The surface that this nanobody covered on its target, a PqqD family protein, was largely helical, with a patch of leucine and isoleucine side chains bordered by charged residues, a polar loop and a stretch of strand. Nothing was measured in the laboratory: the structures were computed, and every effect was called from a prediction of the interface.

Target sequence: MVMSTLVFPTRTNVRWDKNENGLITIFQEKKLGSFEKRISKIFGAPTEVKRPLDEMNSALWLLMDGTNNLSQIIAILDDLFAEKIAPAPERISKSIAEFRNLGLVDLVKHP

Starting nanobody, numbered sequentially rather than by an antibody scheme: DVQLVESGGGLVQPGGSLRLSCAASESIFSTNTLAWYRQGPGEQRELVAVIFVDGNTLYADSVKGRFTISRDNAKNMVYLLMSNLRPEDTAVYYCNRLPSGPWGQGTQVTVSS

Backbone model:
Amino acid sequence: MVMSTLVFPTRTNVRWDKNENGLITIFQEKKLGSFEKRISKIFGAPTEVKRPLDEMNSALWLLMDGTNNLSQIIAILDDLFAEKIAPAPERISKSIAEFRNLGLVDLVKHP
Amino acid sequence: DVQLVESGGGLVQPGGSLRLSCAASESIFSTNTLAWYRQGPGEQRELVAVIFVDGNTLYADSVKGRFTISRDNAKNMVYLLMSNLRPEDTAVYYCNRLPSGPWGQGTQVTVSS
Repeated sequence: MVMSTLVFPTRTNVRWDKNENGLITIFQEKKLGSFEKRISKIFGAPTEVKRPLDEMNSALWLLMDGTNNLSQIIAILDDLFAEKIAPAPERISKSIAEFRNLGLVDLVKHP
Repeated sequence: DVQLVESGGGLVQPGGSLRLSCAASESIFSTNTLAWYRQGPGEQRELVAVIFVDGNTLYADSVKGRFTISRDNAKNMVYLLMSNLRPEDTAVYYCNRLPSGPWGQGTQVTVSS
């Protein structure tokens, strides 16, 4: 990521919950066509994917509220988790890329 | 610029509890993410707890389950309730917003038998 102080990873308006242990679960609608949606309803299959997050990704999710740039997110998570996520920039960037690939996070450039 | 004043520190035995308080010179707590940091002897300042505008919280692994951050927007206060204190919790504690602004003097917490 070039210019990490100018990029603000920001979660989209997907539904999510936080449990009493501080862990996040994201609920994402399956990307099904009209036919697949009708088949799912007929057989009672879920149309929503549950994505439970581990401790680090749960903290990352909360920090991606649009107010923290990438550099700040890395510094905060390094403070919170230390050796558990070393090397922090690589681990965090990989997680953000996965969120982005799933359509859960946008990389907003400085407004 | 906003000045932050920490208080409530002191000497406490292991296993004890303290509640730290943070007051701001201006009303900033309802619109900012707030945090507590600490700096132990010979160490760099480290983040220990965060409270977001929507009330969600984060904690460093070293304090999870023992510390609770909270805020009272009406009183323009943020708090850190520290329970089951250990000697390694000995530090000067600071509050700040995220991203951080100017630092206050902090409040000393000493955990010793």

At the outset, the binder's CDR2 laid F52 on target L62 and L63, and L58 on target A59, L62, L63 and L80. Binder N56 and the backbone of T57 hydrogen-bonded to target K18. In CDR3, L98 rested on target I76 and P99 on target Q72. From the framework, L47 lay against target I76, D79 and L80, while D61 and K64 formed salt bridges with target K84 and E55, respectively. Each mutant of the binder was made from the running best and compared with it.

The P99L/G101E mutant was evaluated against the starting design, and its predicted binding was better. Where the CDR3 proline had touched only target Q72, leucine also reached I76, although binder L47 lost its contact with that isoleucine. Neither glycine nor glutamate at 101 made a steady target contact. The added nonpolar packing may have helped, but the replacements were not tested apart. Both entered the running best.

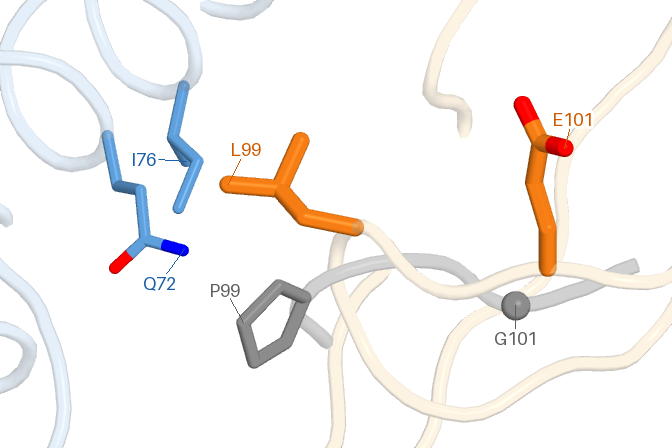
P99L/G101E beside target Q72 and I76, with old side chains in gray, new ones in orange and target residues in blue. Dashes in these pictures mark polar contacts in a single prediction; the description keeps to bonds found in a majority of the models.

T33S/T57A in the binder left modelled binding about as it was. Serine at CDR1 position 33 only grazed target D65, as threonine had. Alanine at 57 kept the hydrogen bond to target K18, which came from the backbone and so needed no particular side chain. The running best was unchanged.

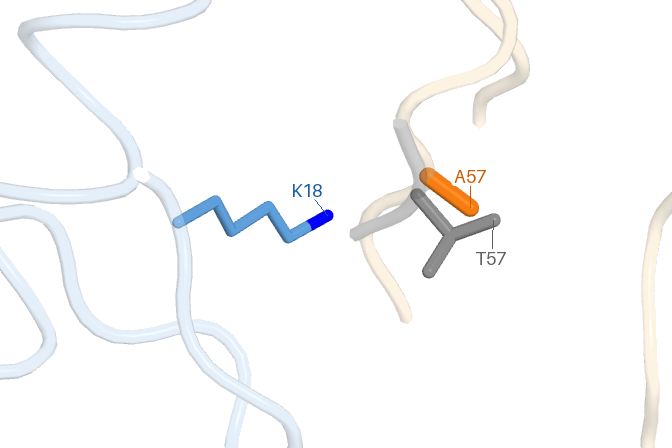
T57A beside target K18.

Predicted affinity for the T33S/L99G mutant went up. S33 again stayed at the margin of target D65, while glycine at 99 gave up the packing on target Q72 and I76, and binder L58 lost contact with target L63 and L80. These losses did not explain the gain. Glycine may have let CDR3 settle more comfortably; in any case, the leucine's packing had been dispensable. This mutant became the running best, with S33, G99 and E101.

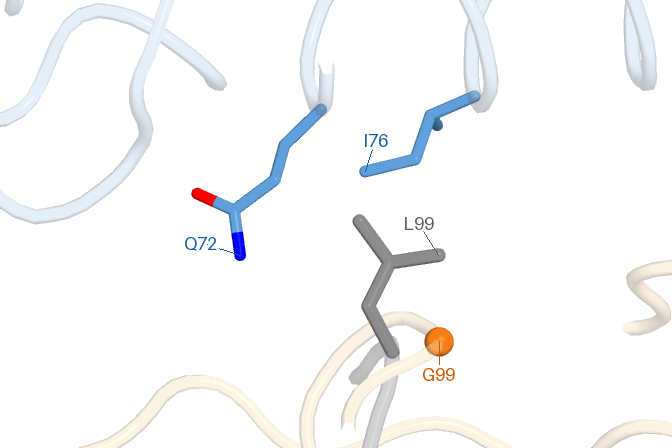
L99G beside target Q72 and I76.

When introduced into this binder, F52Y/L98F severely impaired predicted binding, and no reliable pose emerged. F52 had lain on target L62 and L63, and L98 on target I76. A hydroxyl is costly to bury among leucines, and a phenyl ring is bulkier than leucine, so either replacement could have spoiled the fit.

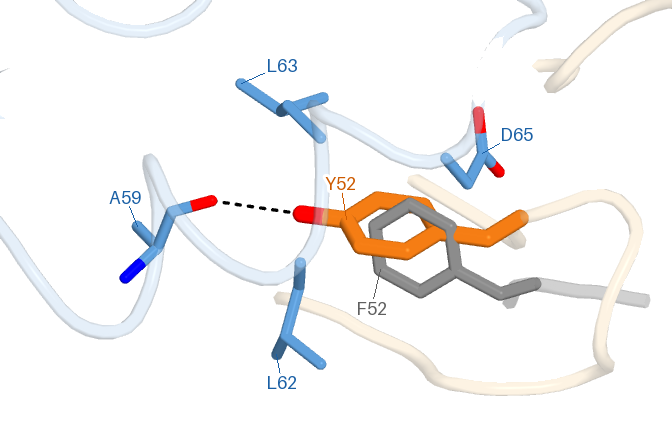
F52Y with target A59, L62, L63 and D65.

The N56F/L98E mutant was judged far worse in computed binding and could not be placed with confidence. In the running best, N56 had rested against target L62. The replacement there added a large ring, while glutamate at 98 put a charge where leucine had covered target I76, probably a poor match for a hydrocarbon surface.

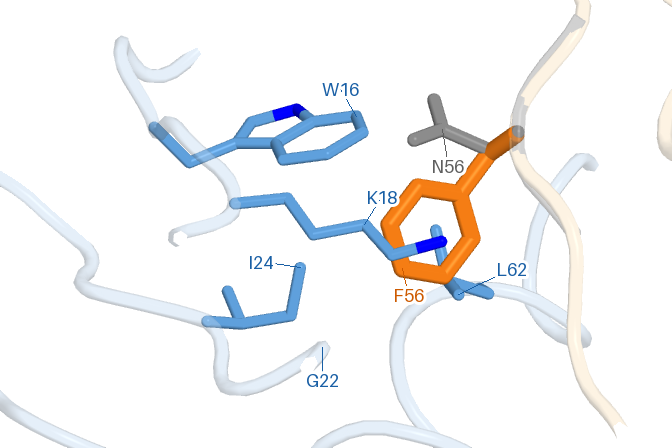
N56F, laid onto the earlier design's pose, with target W16, K18, G22, I24 and L62.

T31I/F52E greatly weakened modelled binding, again leaving the pose uncertain. T31 in CDR1 had only brushed target T67, whereas F52 had covered target L62 and L63. Exchanging that ring for a carboxylate seemed the likelier cause, since leucines offer nothing to compensate a charge removed from water.

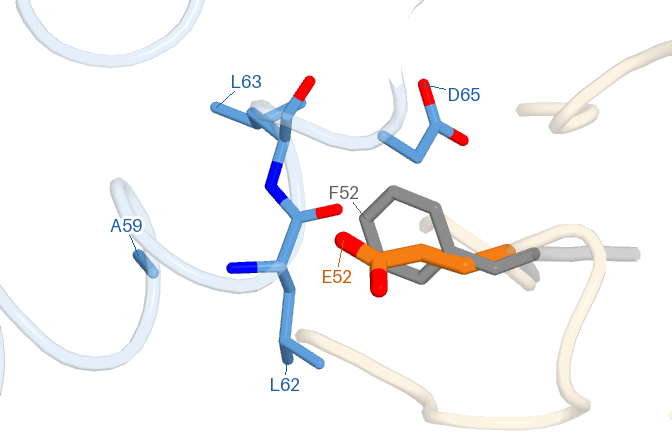
F52E, laid onto the earlier design's pose, with target A59, L62, L63 and D65.

Predicted affinity for S33R/L58H fell steeply, and the complex had no dependable arrangement. Arginine brought a long, charged side chain to a position that had scarcely met target D65. Histidine brought a polar ring to the place where leucine had fitted against target A59 and L62. Either could have been responsible.

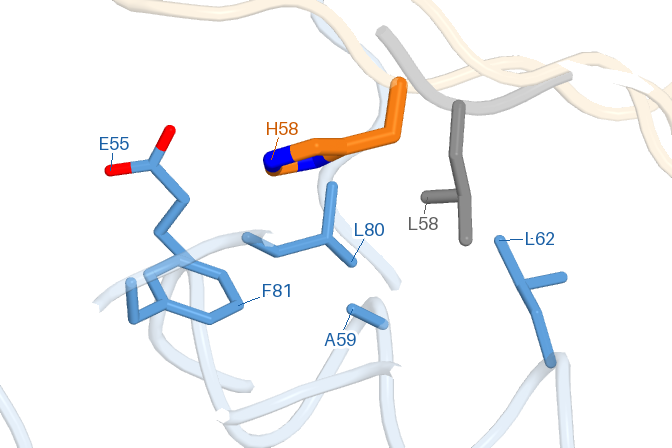
L58H with target E55, A59, L62, L80 and F81.

Introducing T31F/D54H badly impaired computed binding, with no trustworthy pose. Both positions had been peripheral, binder T31 near target T67 and binder D54 near target R11 and W16. Added bulk or the loss of an acid near arginine might have mattered, but such faint contacts did not account for so large an effect.

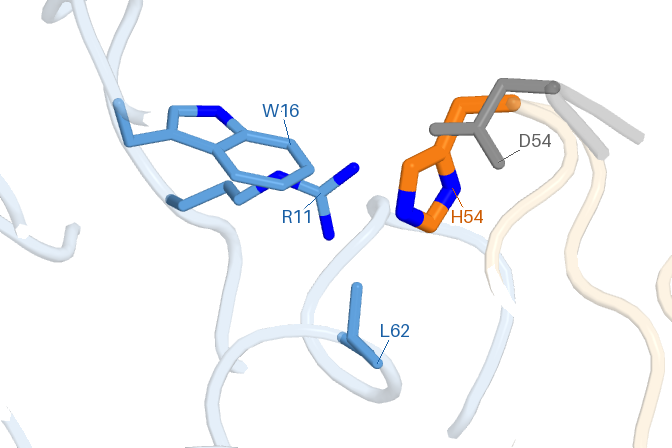
D54H, laid onto the earlier design's pose, with target R11, W16 and L62.

Against the running best, the L58R/L98H mutant was predicted to bind far worse, and its placement was unresolved. It exchanged the leucine on target A59 and L62 for a charged residue, and the leucine on target I76 for a polar one. Loss of nonpolar cover on both parts of the patch was a plausible explanation.

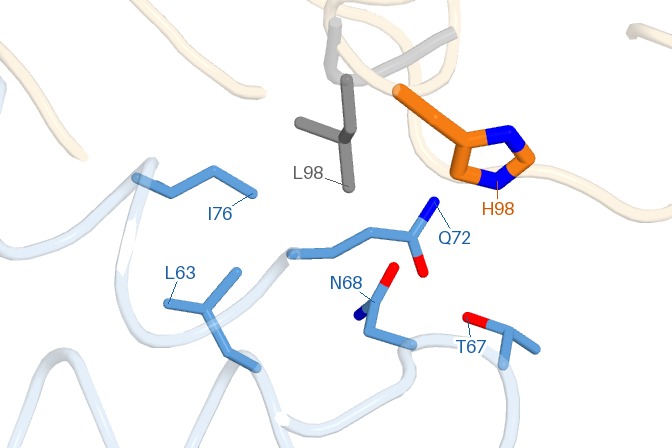
L98H, laid onto the earlier design's pose, with target L63, T67, N68, Q72 and I76.

D54E/N56F in CDR2 markedly weakened predicted binding. The longer glutamate reached target R11 to form a salt bridge, and phenylalanine spread from target L62 onto W16 and K18. Binder L47 gained packing on target I76, and L58 on target L80, but the L47 backbone lost a hydrogen bond that it had made to target D79 in the running best. The new contacts may have come at the price of a small shift in how the framework sat.

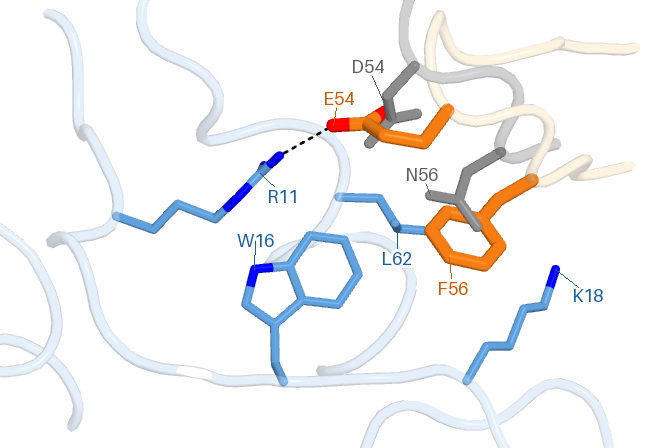
D54E/N56F with target R11, W16, K18 and L62.

Predicted affinity for F52I/L58A dropped sharply, and the binder adopted a different pose. Isoleucine at 52 lay on target L80 instead of L62 and L63, and alanine at 58 lay on target I76 and L80 instead of A59 and L62. Both were nonpolar but smaller than their predecessors, which suggested that size and shape mattered as well as hydrophobicity.

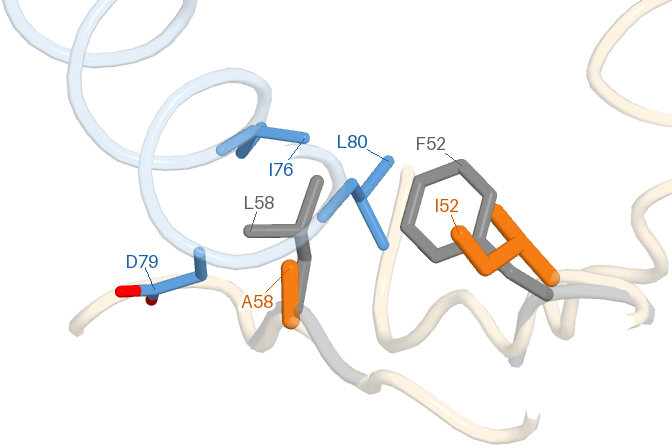
F52I/L58A, with the old binder laid onto the new pose, beside target I76, D79 and L80.

Once introduced, N56Q/Y59V greatly impaired modelled binding. Glutamine kept the contact with target L62 and extended to W16. Valine at binder position 59 lost the tyrosine's faint touch on target L80, and binder L47 no longer packed against target D79. These modest changes did not readily explain the size of the decline.

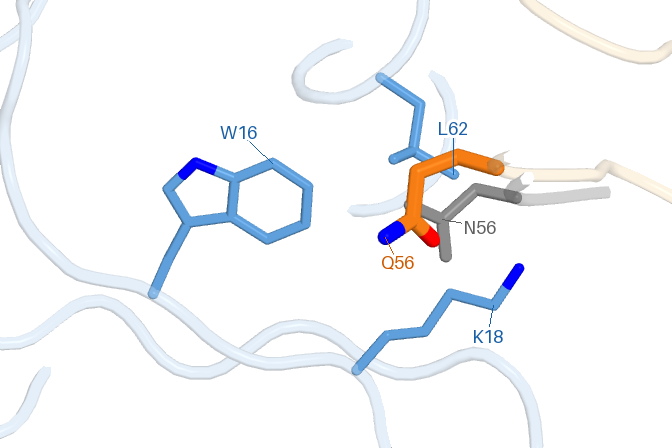
N56Q with target W16, K18 and L62.

The S33R/T57K mutant was also rated far below the running best in predicted binding. Arginine hydrogen-bonded to target T67 and N68, which serine had not done, and binder L58 gained target L80. However, position 57 lost its backbone bond to target K18, and binder L47 lost its bond to target D79. Lysine beside lysine may have been unfavorable, or the large residue at 33 may have displaced the binder.

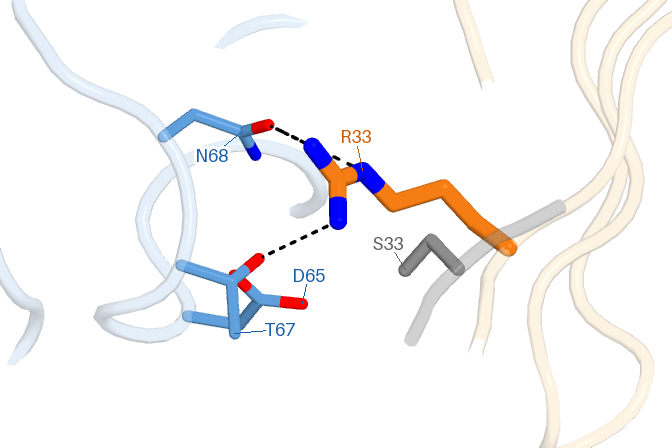
S33R with target D65, T67 and N68.

S33T/N56D in the binder strongly weakened computed binding. Threonine skimmed target D65 and T67, while aspartate kept target L62 and added packing and a salt bridge with K18. Binder L47 picked up target I76 and L58 picked up target L80, but the backbone bond to target D79 disappeared. Since threonine at 33 had been tolerated earlier, suspicion fell on the aspartate, despite its complementary charge.

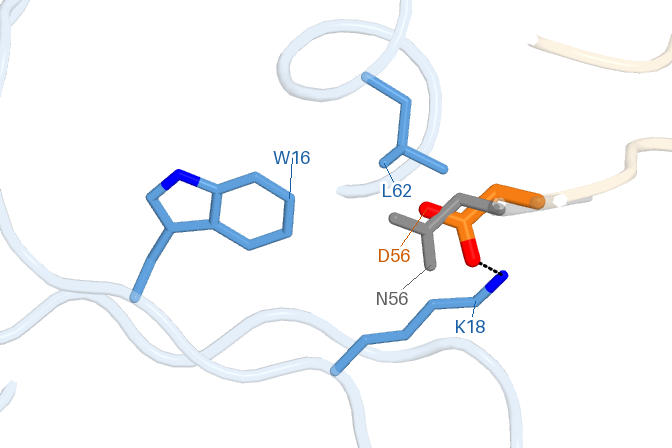
N56D with target W16, K18 and L62.

Predicted affinity for S33Y/T57S went down a long way. Tyrosine packed against target N68 and hydrogen-bonded to it, and binder L58 reached target L80. As with S33R/T57K, the backbone bonds from position 57 to target K18 and from L47 to target D79 were lost. Because alanine at 57 had been tolerated, bulk at 33 was the more likely common cause.

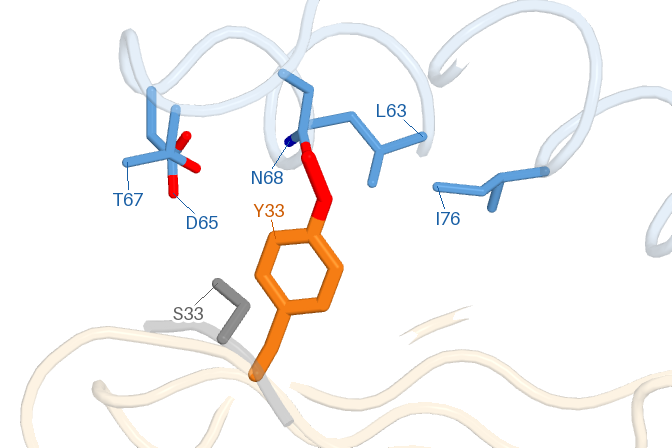
S33Y with target L63, D65, T67, N68 and I76.

Introducing S30R/N56T severely impaired predicted binding. CDR1 position 30 made no steady target contact before or after. Threonine at 56 kept target L62 and added packing and a hydrogen bond with K18, which also formed a salt bridge with binder D54. Meanwhile, binder L58 slid from target L62 toward L80, binder K64 neared the like-charged target K84, and the backbone bonds of T57 and L47 were lost. The gains at K18 apparently did not repay this rearrangement.

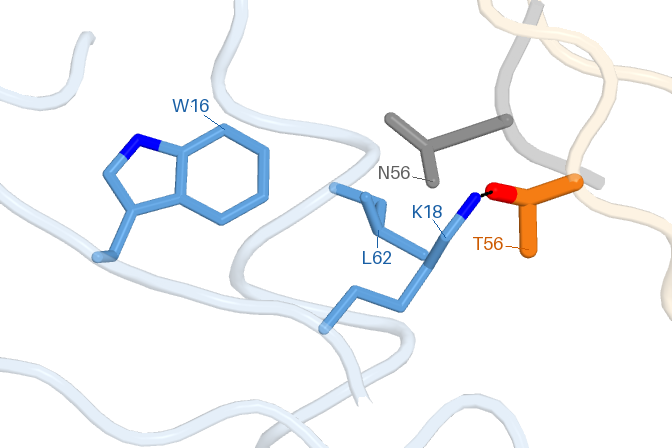
N56T with target W16, K18 and L62.

The N56V/Y59M mutant was assessed next, and its computed binding was far worse. Valine added packing on target K18 to that on L62, methionine grazed target L80 as tyrosine had, and the L47 bond to target D79 was again absent. Asparagine readily adopts turn conformations that many residues resist, so N56 may have been shaping CDR2, although it was never replaced alone.

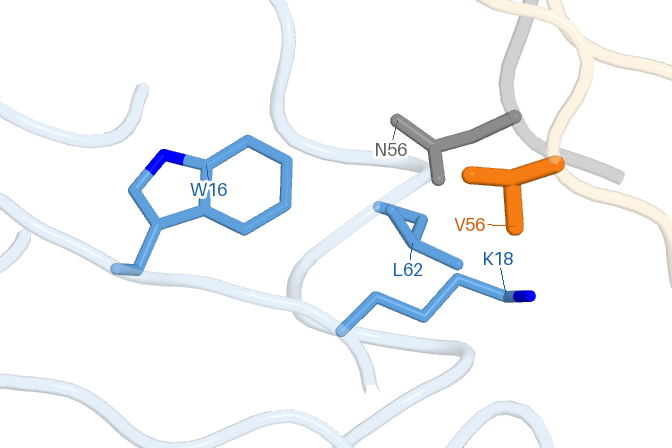
N56V with target W16, K18 and L62.

L58I/S100R in the binder strengthened predicted binding. Isoleucine, nonpolar and the same size as leucine, kept target A59 and L62 and added L80. In CDR3, serine had hardly reached target Q72, whereas arginine hydrogen-bonded to Q72, N68 and the backbone of T67, a natural use for a long side chain rich in hydrogen-bond donors. The L47 bond to target D79 survived. Either replacement or both could have produced the gain, and both were kept.

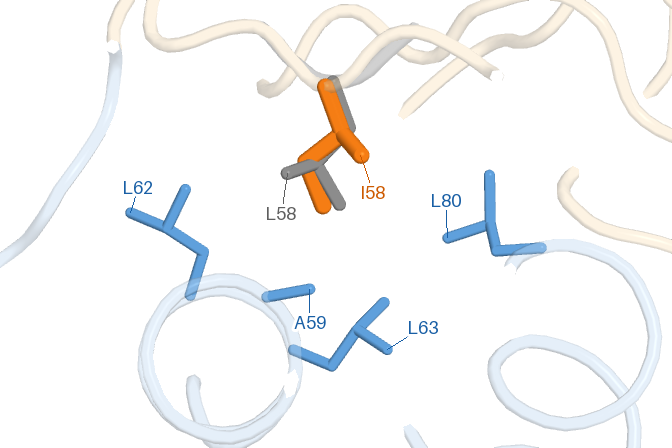
L58I with target A59, L62, L63 and L80.

This mutant was the best overall, carrying T33S/L58I/P99G/S100R/G101E relative to the start. It had a confidently modelled interface and was predicted to bind far better than the starting nanobody.

Final sequence: DVQLVESGGGLVQPGGSLRLSCAASESIFSTNSLAWYRQGPGEQRELVAVIFVDGNTIYADSVKGRFTISRDNAKNMVYLLMSNLRPEDTAVYYCNRLGREPWGQGTQVTVSS

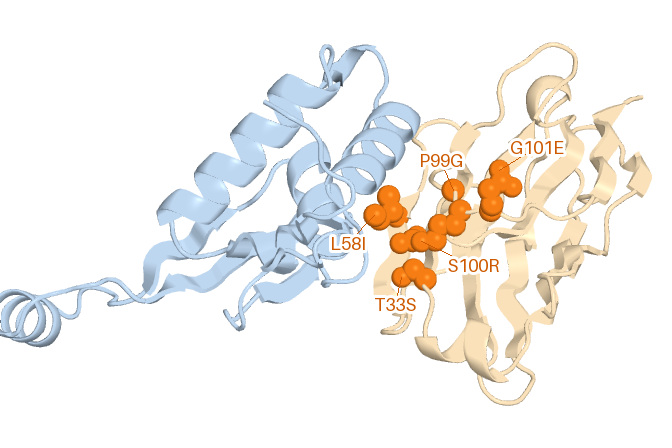
The final complex, with the target in pale blue, the binder in pale orange and side chains that differ from the start as orange spheres.

The predictions favored a binder that covered the target's nonpolar patch with closely fitting side chains: phenylalanine at 52 on L62 and L63, isoleucine or leucine at 58 on A59 and L62, and leucine at 98 on I76. Around this core, the best design had arginine at 100 reaching target T67, N68 and Q72, asparagine at 56, a small residue at 33 and glycine at 99. Its framework held L47 on target D79 and L80, with D61 and K64 paired to target K84 and E55, though these binder positions were never varied.

Because replacements came in pairs, the warnings attached to any single residue remained inferences. The predictions disfavored mutants with charge, polarity or a marked change of size at 52, 58 or 98, bulk at 31 or 33, or any of the replacements tried at 56. New contacts with target R11, W16 or K18 did not rescue a design, and added bonds at the rim accompanied a predicted gain only when the core packing and the backbone bond to target D79 stayed in place.